# Designing a minibinder for a DUF3828 domain

A tryptophan, the largest of the amino acids, sits in a loop at the site considered here, among other loops that mix hydrophobic, polar and acidic side chains. The target is a DUF3828 domain-containing protein from Flavobacteriales, and the binder is a 91-residue miniprotein. All structures and binding outcomes here are computed, and none comes from an experiment.

Target sequence: MKTIILLLLGLTVLSCKTTDSKSEPSKKETIQTFEPNYQVAIQFINDYLAYSNDFKSEVGLIEWVNKRTDVTVGFKAELKRIIDEAEKNDPELGLGFDPVLDAQDNPSKFEIDNTDSEYLIVKGVKWADFKLTLKLKFEENNWLINGSGIINVPEIKRIKR

Starting binder: MSRDRFLNNLILKIILKKIKKALKKVKKEVDKGDLTDEEVNKVIVEHMEKAYEEILKEFGLSPEEGEIIAFMAKKEQEKFRKEWKEKKAKQ

Here is the predicted structure of the unmutated complex.
Amino acid sequence: MKTIILLLLGLTVLSCKTTDSKSEPSKKETIQTFEPNYQVAIQFINDYLAYSNDFKSEVGLIEWVNKRTDVTVGFKAELKRIIDEAEKNDPELGLGFDPVLDAQDNPSKFEIDNTDSEYLIVKGVKWADFKLTLKLKFEENNWLINGSGIINVPEIKRIKR
Amino acid sequence: MSRDRFLNNLILKIILKKIKKALKKVKKEVDKGDLTDEEVNKVIVEHMEKAYEEILKEFGLSPEEGEIIAFMAKKEQEKFRKEWKEKKAKQ
């Protein structure tokens, strides 16, 4: 029953720490956690803004997204479904807002506002009240965009406008 | 202090469709009669001004924010006037 008593006495300072963190100190080590690559989302949405703000572009929204390598097949499919349904319901005007941005207008640039697991909230750099939810998914060893605005984002997670 | 606000590309395409629709109404009106070039121009201006004002109101735009729309409308009007002149030259 040897040095255990000495260890307890020598660690009484650590015992004071264990009042709040009896299980916490051993978890301060860096355990590698599976964390989304949120920079993929920032790059994607700012590239989208550059596309959206280019009035002279003849590239359609579906075509632009389909050429991206940083979005899931599910994202591409849901975008097409939303647009096709809107065009069926209103052949003259189609969809009355941007489904990626969930809005009729936008800032020129986004930055990170908040992160929560697979979700990212971005805000306008010079329009902080403009916020947008994106959703990430890990596929084939890559983090990809799986949702933005109304695309694959549950309504409870969307920014209310 | 003005915000960093842009109408997105999808909305600008909707606005372009509204401009083109207004010019279709002009075409129907000018095709009914033997209008002079001056009378055709008056019909164009009247319909385009009405469409422009309706678009600014619908999207809550100031005249400054509407400059891109005025540019789009001017381009579509130039195209319409060219087509009208070509039609008259074939008579």

The starting design cannot be placed reliably on the target. Every mutation is in the binder, and each mutant is built from the best design so far and compared with it.

## 1. Leu10 and Ile68

Changing leucine 10 to tyrosine and isoleucine 68 to glutamine leaves predicted binding about the same. The first helix gains an aromatic ring and the third a polar amide, but the binder still finds no settled position. The starting design stays.

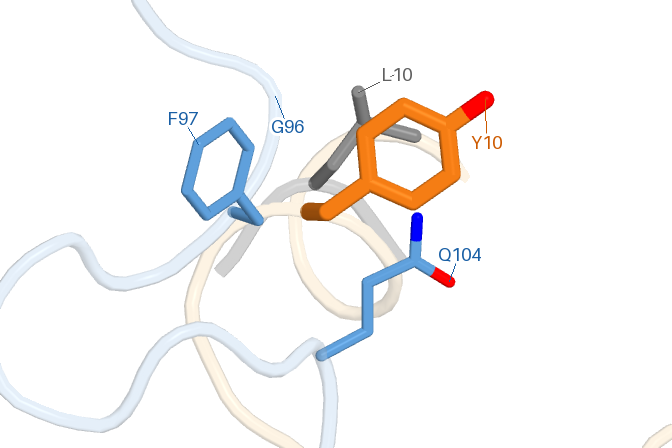
Leucine 10 to tyrosine near target Gly96, Phe97 and Gln104, with the old binder overlaid on the new pose, the old side chain gray, the new one orange and target residues blue. Dashes in these pictures mark polar contacts in a single prediction; the discussion ignores those that don't recur across predictions.

## 2. Asn8 and Asn9

Asparagine 8 to proline with asparagine 9 to threonine is predicted to impair binding. These residues lie where the N-terminal loop enters the first helix. Proline removes a backbone hydrogen-bond donor, but without a dependable complex the cause remains open.

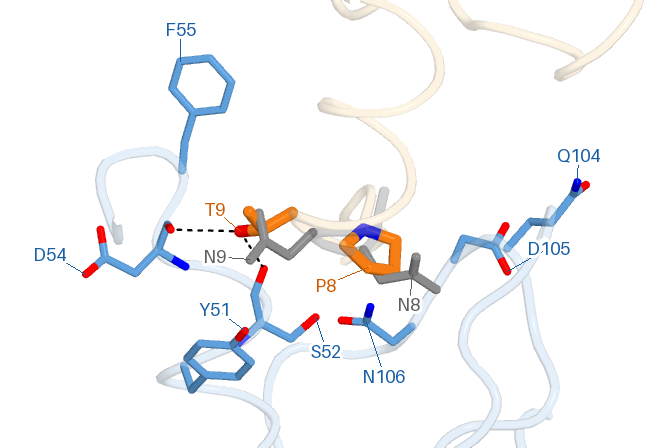
Asparagine 8 to proline and asparagine 9 to threonine, near target Ser52, Phe55 and Gln104.

## 3. Leu10 and Met72

With leucine 10 to isoleucine and methionine 72 to asparagine, the mutant ranks lower. Both new residues favor helices less than the old ones, which may matter, though there are no trustworthy contacts to consult.

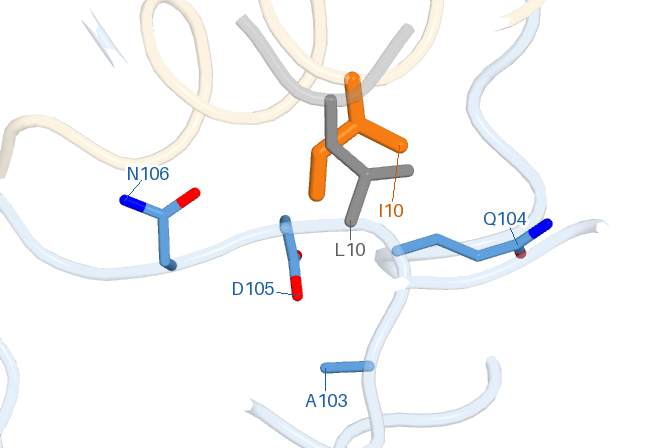
Leucine 10 to isoleucine near target Ala103 through Asn106, with the old binder overlaid on the new pose.

## 4. Phe6, Asn8, Asn9 and Ile11

Phenylalanine 6 to isoleucine, asparagine 8 to serine, asparagine 9 to arginine and isoleucine 11 to valine together rank level with the start. Reworking the loop and the beginning of the helix leaves the binder's placement uncertain, and nothing is kept.

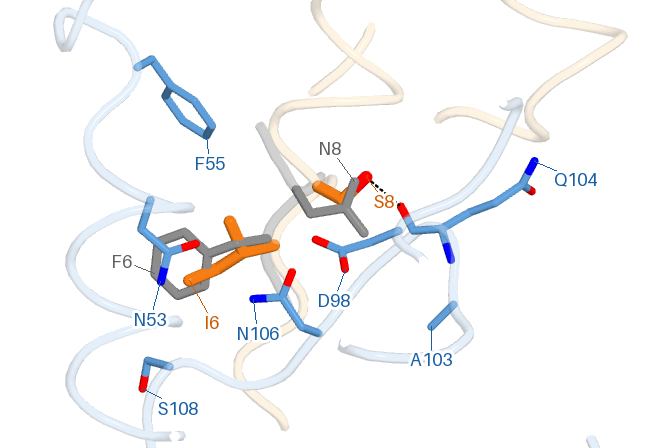
Asparagine 8 to serine and phenylalanine 6 to isoleucine, near target Asn53, Gln104 and Asn106.

## 5. Asp4 and Leu12

The mutant carrying aspartate 4 to serine and leucine 12 to tyrosine underperforms in silico. The loop loses a negative charge and the first helix gains bulk, but the complex is too uncertain to explain the decline.

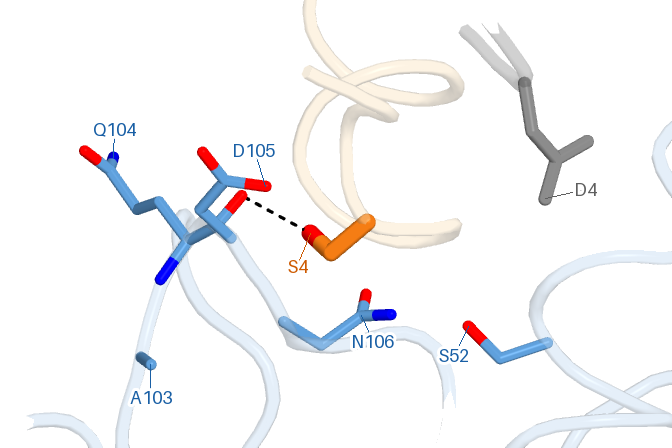
Aspartate 4 to serine near target Ser52 and Ala103 through Asn106, with the old binder overlaid on the new pose.

## 6. Asn8 and Leu10

Asparagine 8 to glutamine plus leucine 10 to isoleucine is expected to give a weaker binder. Both are conservative changes, and neither parent nor mutant docks convincingly. Ile10 has now appeared in two lower-ranking mutants, though never alone.

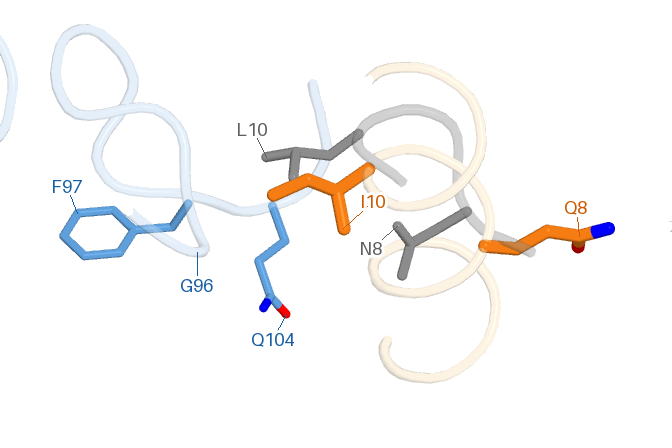
Asparagine 8 to glutamine and leucine 10 to isoleucine near target Gly96, Phe97 and Gln104, with the old binder overlaid on the new pose.

## 7. Ile11 and Ile14

Isoleucine 11 to serine and isoleucine 14 to tyrosine are predicted to improve binding greatly. The binder now takes a well-defined position, with both residues facing the target from the first helix. Ser11 touches target Gln104 and hydrogen-bonds to its backbone, which an isoleucine side chain cannot do. Tyr14 lies against target Leu93, Leu95 and Gly96, where glycine's lack of a side chain plausibly leaves room for a flat ring.

The two mutations share the credit, and this mutant becomes the best design so far.

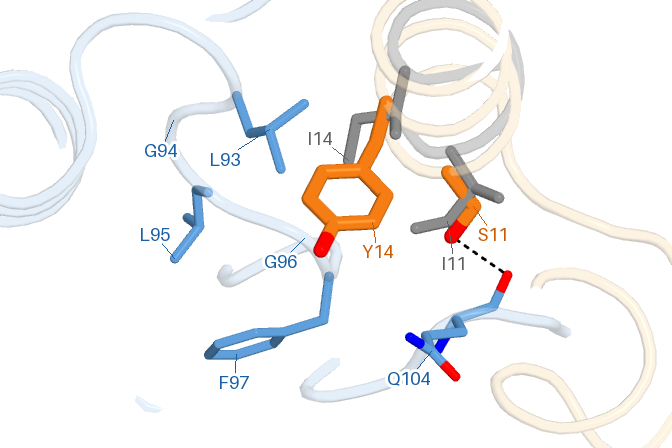
Isoleucine 14 to tyrosine and isoleucine 11 to serine, with target Leu93 through Phe97 and Gln104.

## 8. Ser2, Asp4, Asn8 and Leu12

Combining serine 2 to lysine, aspartate 4 to asparagine, asparagine 8 to leucine and leucine 12 to threonine is predicted to be very harmful. The defined binding position is lost.

In the parent, Ser2 makes no lasting contact, but Asp4 hydrogen-bonds to target Ser108, Asn8 bonds to the backbone of target Ala103 and Gln104, and Leu12 rests against target Phe55. Leucine cannot replace an amide's side-chain hydrogen bonds, and threonine offers less hydrophobic surface. Any of these changes could contribute.

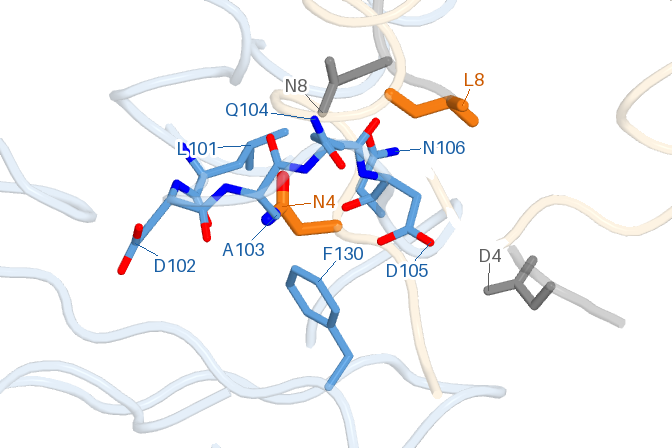
Asparagine 8 to leucine and aspartate 4 to asparagine near target Leu101 through Asn106, with the mutant overlaid on the earlier design's pose.

## 9. Phe6, Leu10, Lys17 and Glu58

With phenylalanine 6 to leucine, leucine 10 to lysine, lysine 17 to alanine and glutamate 58 to histidine, the design ranks far lower. Again it has no reliable placement.

In the parent, Leu10 covers target Gly96 and Phe97, so lysine probably brings charge into a nonpolar contact. Alanine cannot reproduce Lys17's hydrogen bond to the backbone of target Leu93. Phe6 contacts target Asn106 and Ser108, while Glu58 only grazes target Gln104. The four effects cannot be separated.

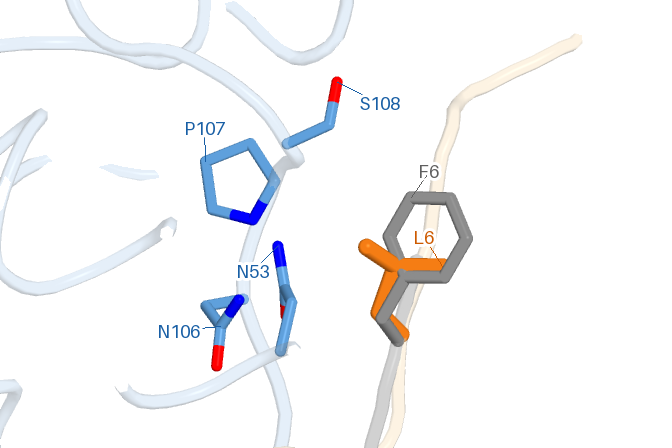
Phenylalanine 6 to leucine, with target Asn53, Asn106, Pro107 and Ser108.

## 10. Asn9 and Glu58

Asparagine 9 to lysine, paired with glutamate 58 to glutamine, outperforms the best design so far in silico. Asn9 only touches target Ser52. The longer Lys9 lies along target Tyr51 and Ser52, bonds to Ser52 through its own backbone, and reaches the backbone of target Asp54 and Ser57. Lysine's amino group suits such a cluster of carbonyl oxygens.

Position 58, in the second helix, remains marginal to the interface. Lys9 is therefore the likelier cause, and both mutations are carried forward.

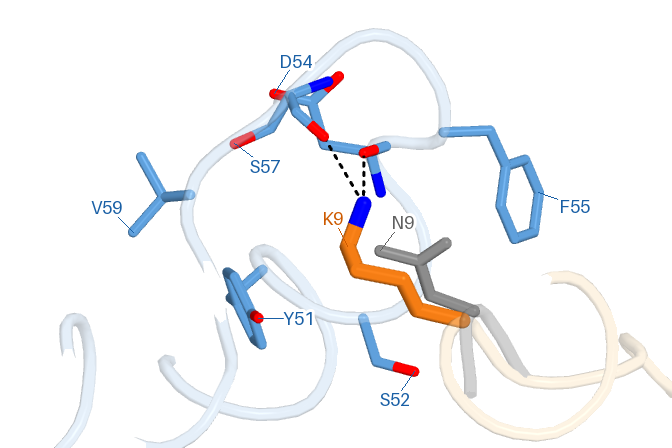
Asparagine 9 to lysine, with target Tyr51, Ser52, Asp54 and Ser57.

## 11. Ser2 and Lys13

Serine 2 to proline and lysine 13 to leucine are predicted to be harmless but bring no gain. Neither the loop position nor the helix position holds a lasting target contact, before or after. The mutant is set aside.

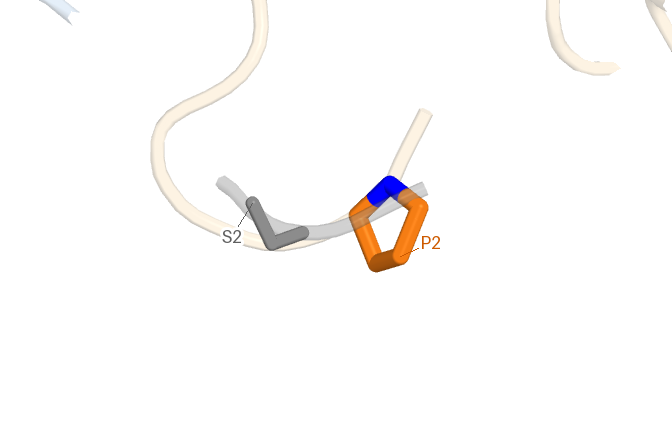
Serine 2 to proline, with no target residue near enough to be drawn.

## 12. Leu7 and Leu12

A much weaker binder is expected from leucine 7 to arginine with leucine 12 to isoleucine. Leu7 brushes target Phe55, Gln104 and Asp105, whereas Arg7 brushes only Asp105 and forms no salt bridge. Ile12 still meets target Phe55.

Farther along the helix, binder Lys24 loses its salt bridge to target Glu92. This may mean the helix sits differently, since the local changes alone explain little of so large a drop.

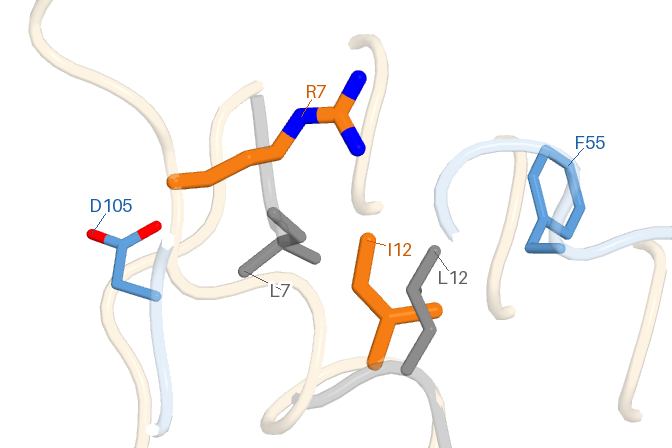
Leucine 7 to arginine and leucine 12 to isoleucine near target Phe55 and Asp105, with the old binder overlaid on the new pose.

## 13. Ser2, Phe6, Lys24 and Tyr52

Together, serine 2 to proline, phenylalanine 6 to glutamine, lysine 24 to arginine and tyrosine 52 to leucine are predicted to be helpful. Gln6 keeps the backbone bond to target Asn106 and trades contact with target Ser108 for a hydrogen bond to target Asn53, an amide pairing unavailable to phenylalanine. Binder Asn8 also gains a bond to target Asn106.

Arg24 preserves the salt bridge to target Glu92 and adds close contact with it. Pro2 now rests against target Trp127, although it does not in mutant 11, so that contact seems to depend on context. Binder position 52 stays off the interface. All four mutations pass into the new best design so far.

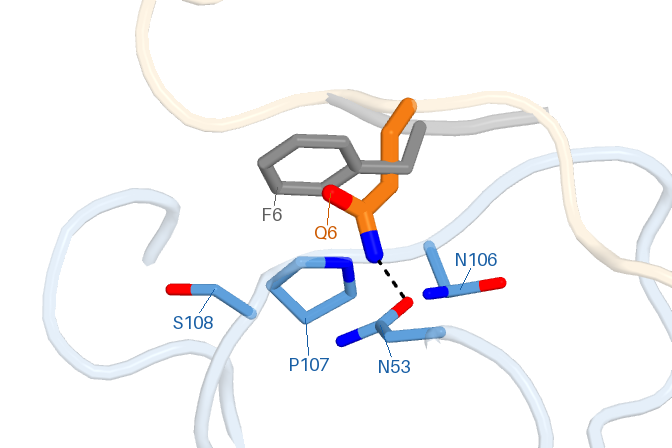
Phenylalanine 6 to glutamine, with target Asn53, Asn106, Pro107 and Ser108.

## 14. Lys17 and Ile19

Lysine 17 to arginine and isoleucine 19 to phenylalanine make little difference to predicted binding. Arg17 keeps the contact with target Leu93, hydrogen-bonds to its backbone and adds a salt bridge to target Glu87. Binder Leu10 picks up target Leu95, while position 19 stays out of contact.

More contacts need not raise the rank, perhaps because exposed charges are already well satisfied by water. Neither mutation is kept.

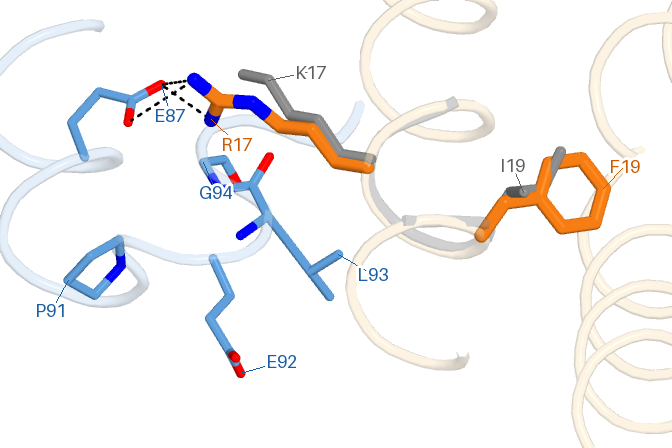
Lysine 17 to arginine and isoleucine 19 to phenylalanine, with target Glu87, Glu92 and Leu93.

## 15. Tyr14 and Lys21

Tyrosine 14 to tryptophan with lysine 21 to glutamate is predicted to impair binding severely. Lys21 forms a salt bridge with target Glu92, and Glu21 replaces it with two neighboring negative charges. The larger Trp14 keeps target Leu93 and Gly96 but loses Leu95, and binder Lys9 loses its bond to target Ser57. Repulsion is a likely cause, though poor ring fit may add to it.

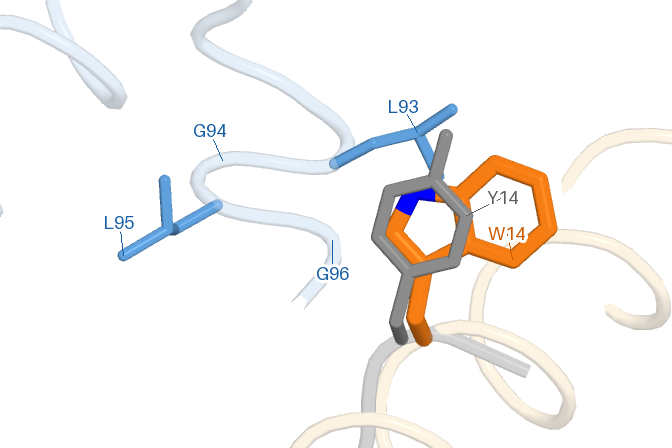
Tyrosine 14 to tryptophan, with target Leu93, Gly94, Leu95 and Gly96.

## 16. Arg5 and Leu7

After arginine 5 to phenylalanine and leucine 7 to phenylalanine, the mutant underperforms badly in silico. Phe5 retains contact with target Trp127 but loses Arg5's salt bridge to target Asp105. Binder Glu65 now lies against that aspartate, pairing like charges. Binder Asp4 and Arg24 also lose their packing with target Pro107 and Glu92, respectively.

Phe7 makes the same faint contacts as Leu7, so the missing positive charge is the more evident suspect.

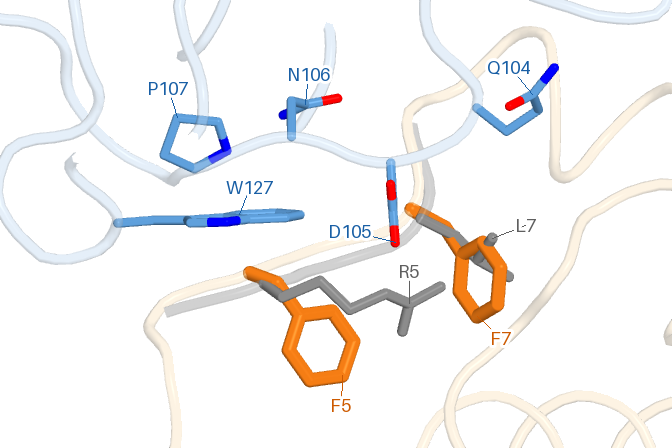
Arginine 5 to phenylalanine and leucine 7 to phenylalanine, with target Gln104, Asp105 and Trp127.

## 17. Gln6 and Phe59

Glutamine 6 to methionine and phenylalanine 59 to tryptophan rank lower than the best design so far. Met6 keeps the backbone bond to target Asn106 and touches target Asn53 and Ser108, but the hydrogen bond to Asn53 disappears. Trp59, in a loop, meets target Gln104 just as Phe59 does. The result fits a preference for an amide at position 6, without excluding a cost from the larger ring.

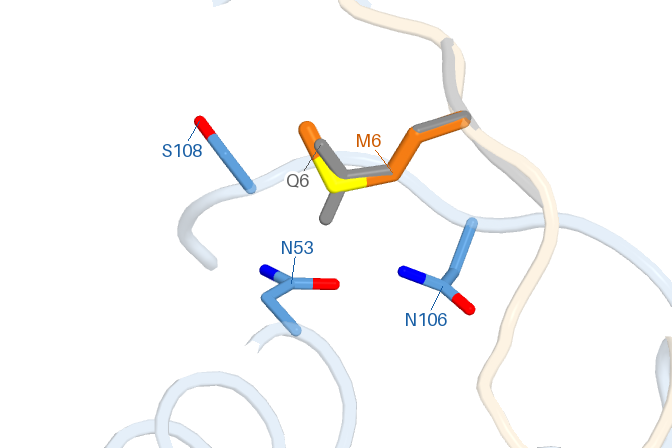
Glutamine 6 to methionine, with target Asn53, Asn106 and Ser108.

## What this target wants

Mutant 13 is the best design overall. It combines the mutations from mutants 7, 10 and 13, ranks far above the start and has a confidently modelled interface.

Final binder: MPRDRQLNKLSLKYILKKIKKALRKVKKEVDKGDLTDEEVNKVIVEHMEKALEEILKQFGLSPEEGEIIAFMAKKEQEKFRKEWKEKKAKQ

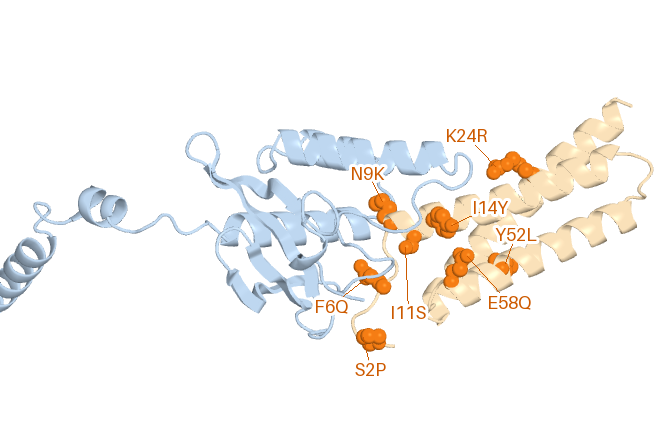
The final complex, with the target pale blue, the binder pale orange and side chains that differ from the start as orange spheres.

The predictions favor an interface carried by the binder's N-terminal loop and first helix, though every mutation was tested alongside others. In the loop, they favor hydrogen-bonding side chains: Asp4 for target Ser108, Gln6 for target Asn53, and Asn8 for target Ala103, Gln104 and Asn106. Positive Arg5 pairs with target Asp105 and, with Pro2, covers target Trp127.

In the helix, they favor a long amine at position 9 to reach the target backbone and a small hydroxyl at 11 beside target Gln104. Leu10 and Leu12 supply hydrophobic surface for target Phe97 and Phe55, and Tyr14 lays its ring over target Leu93, Leu95 and Gly96. Lys17 and Lys18 lean on target Leu93, while Lys21 and Arg24 complement target Glu92.

The predictions argue against acids facing target Glu92 or Asp105, hydrophobic replacements for the loop's hydrogen-bonding and charged residues, and charge at position 10. They also suggest keeping leucine at positions 7 and 12, since every mutant that changes either ranks lower.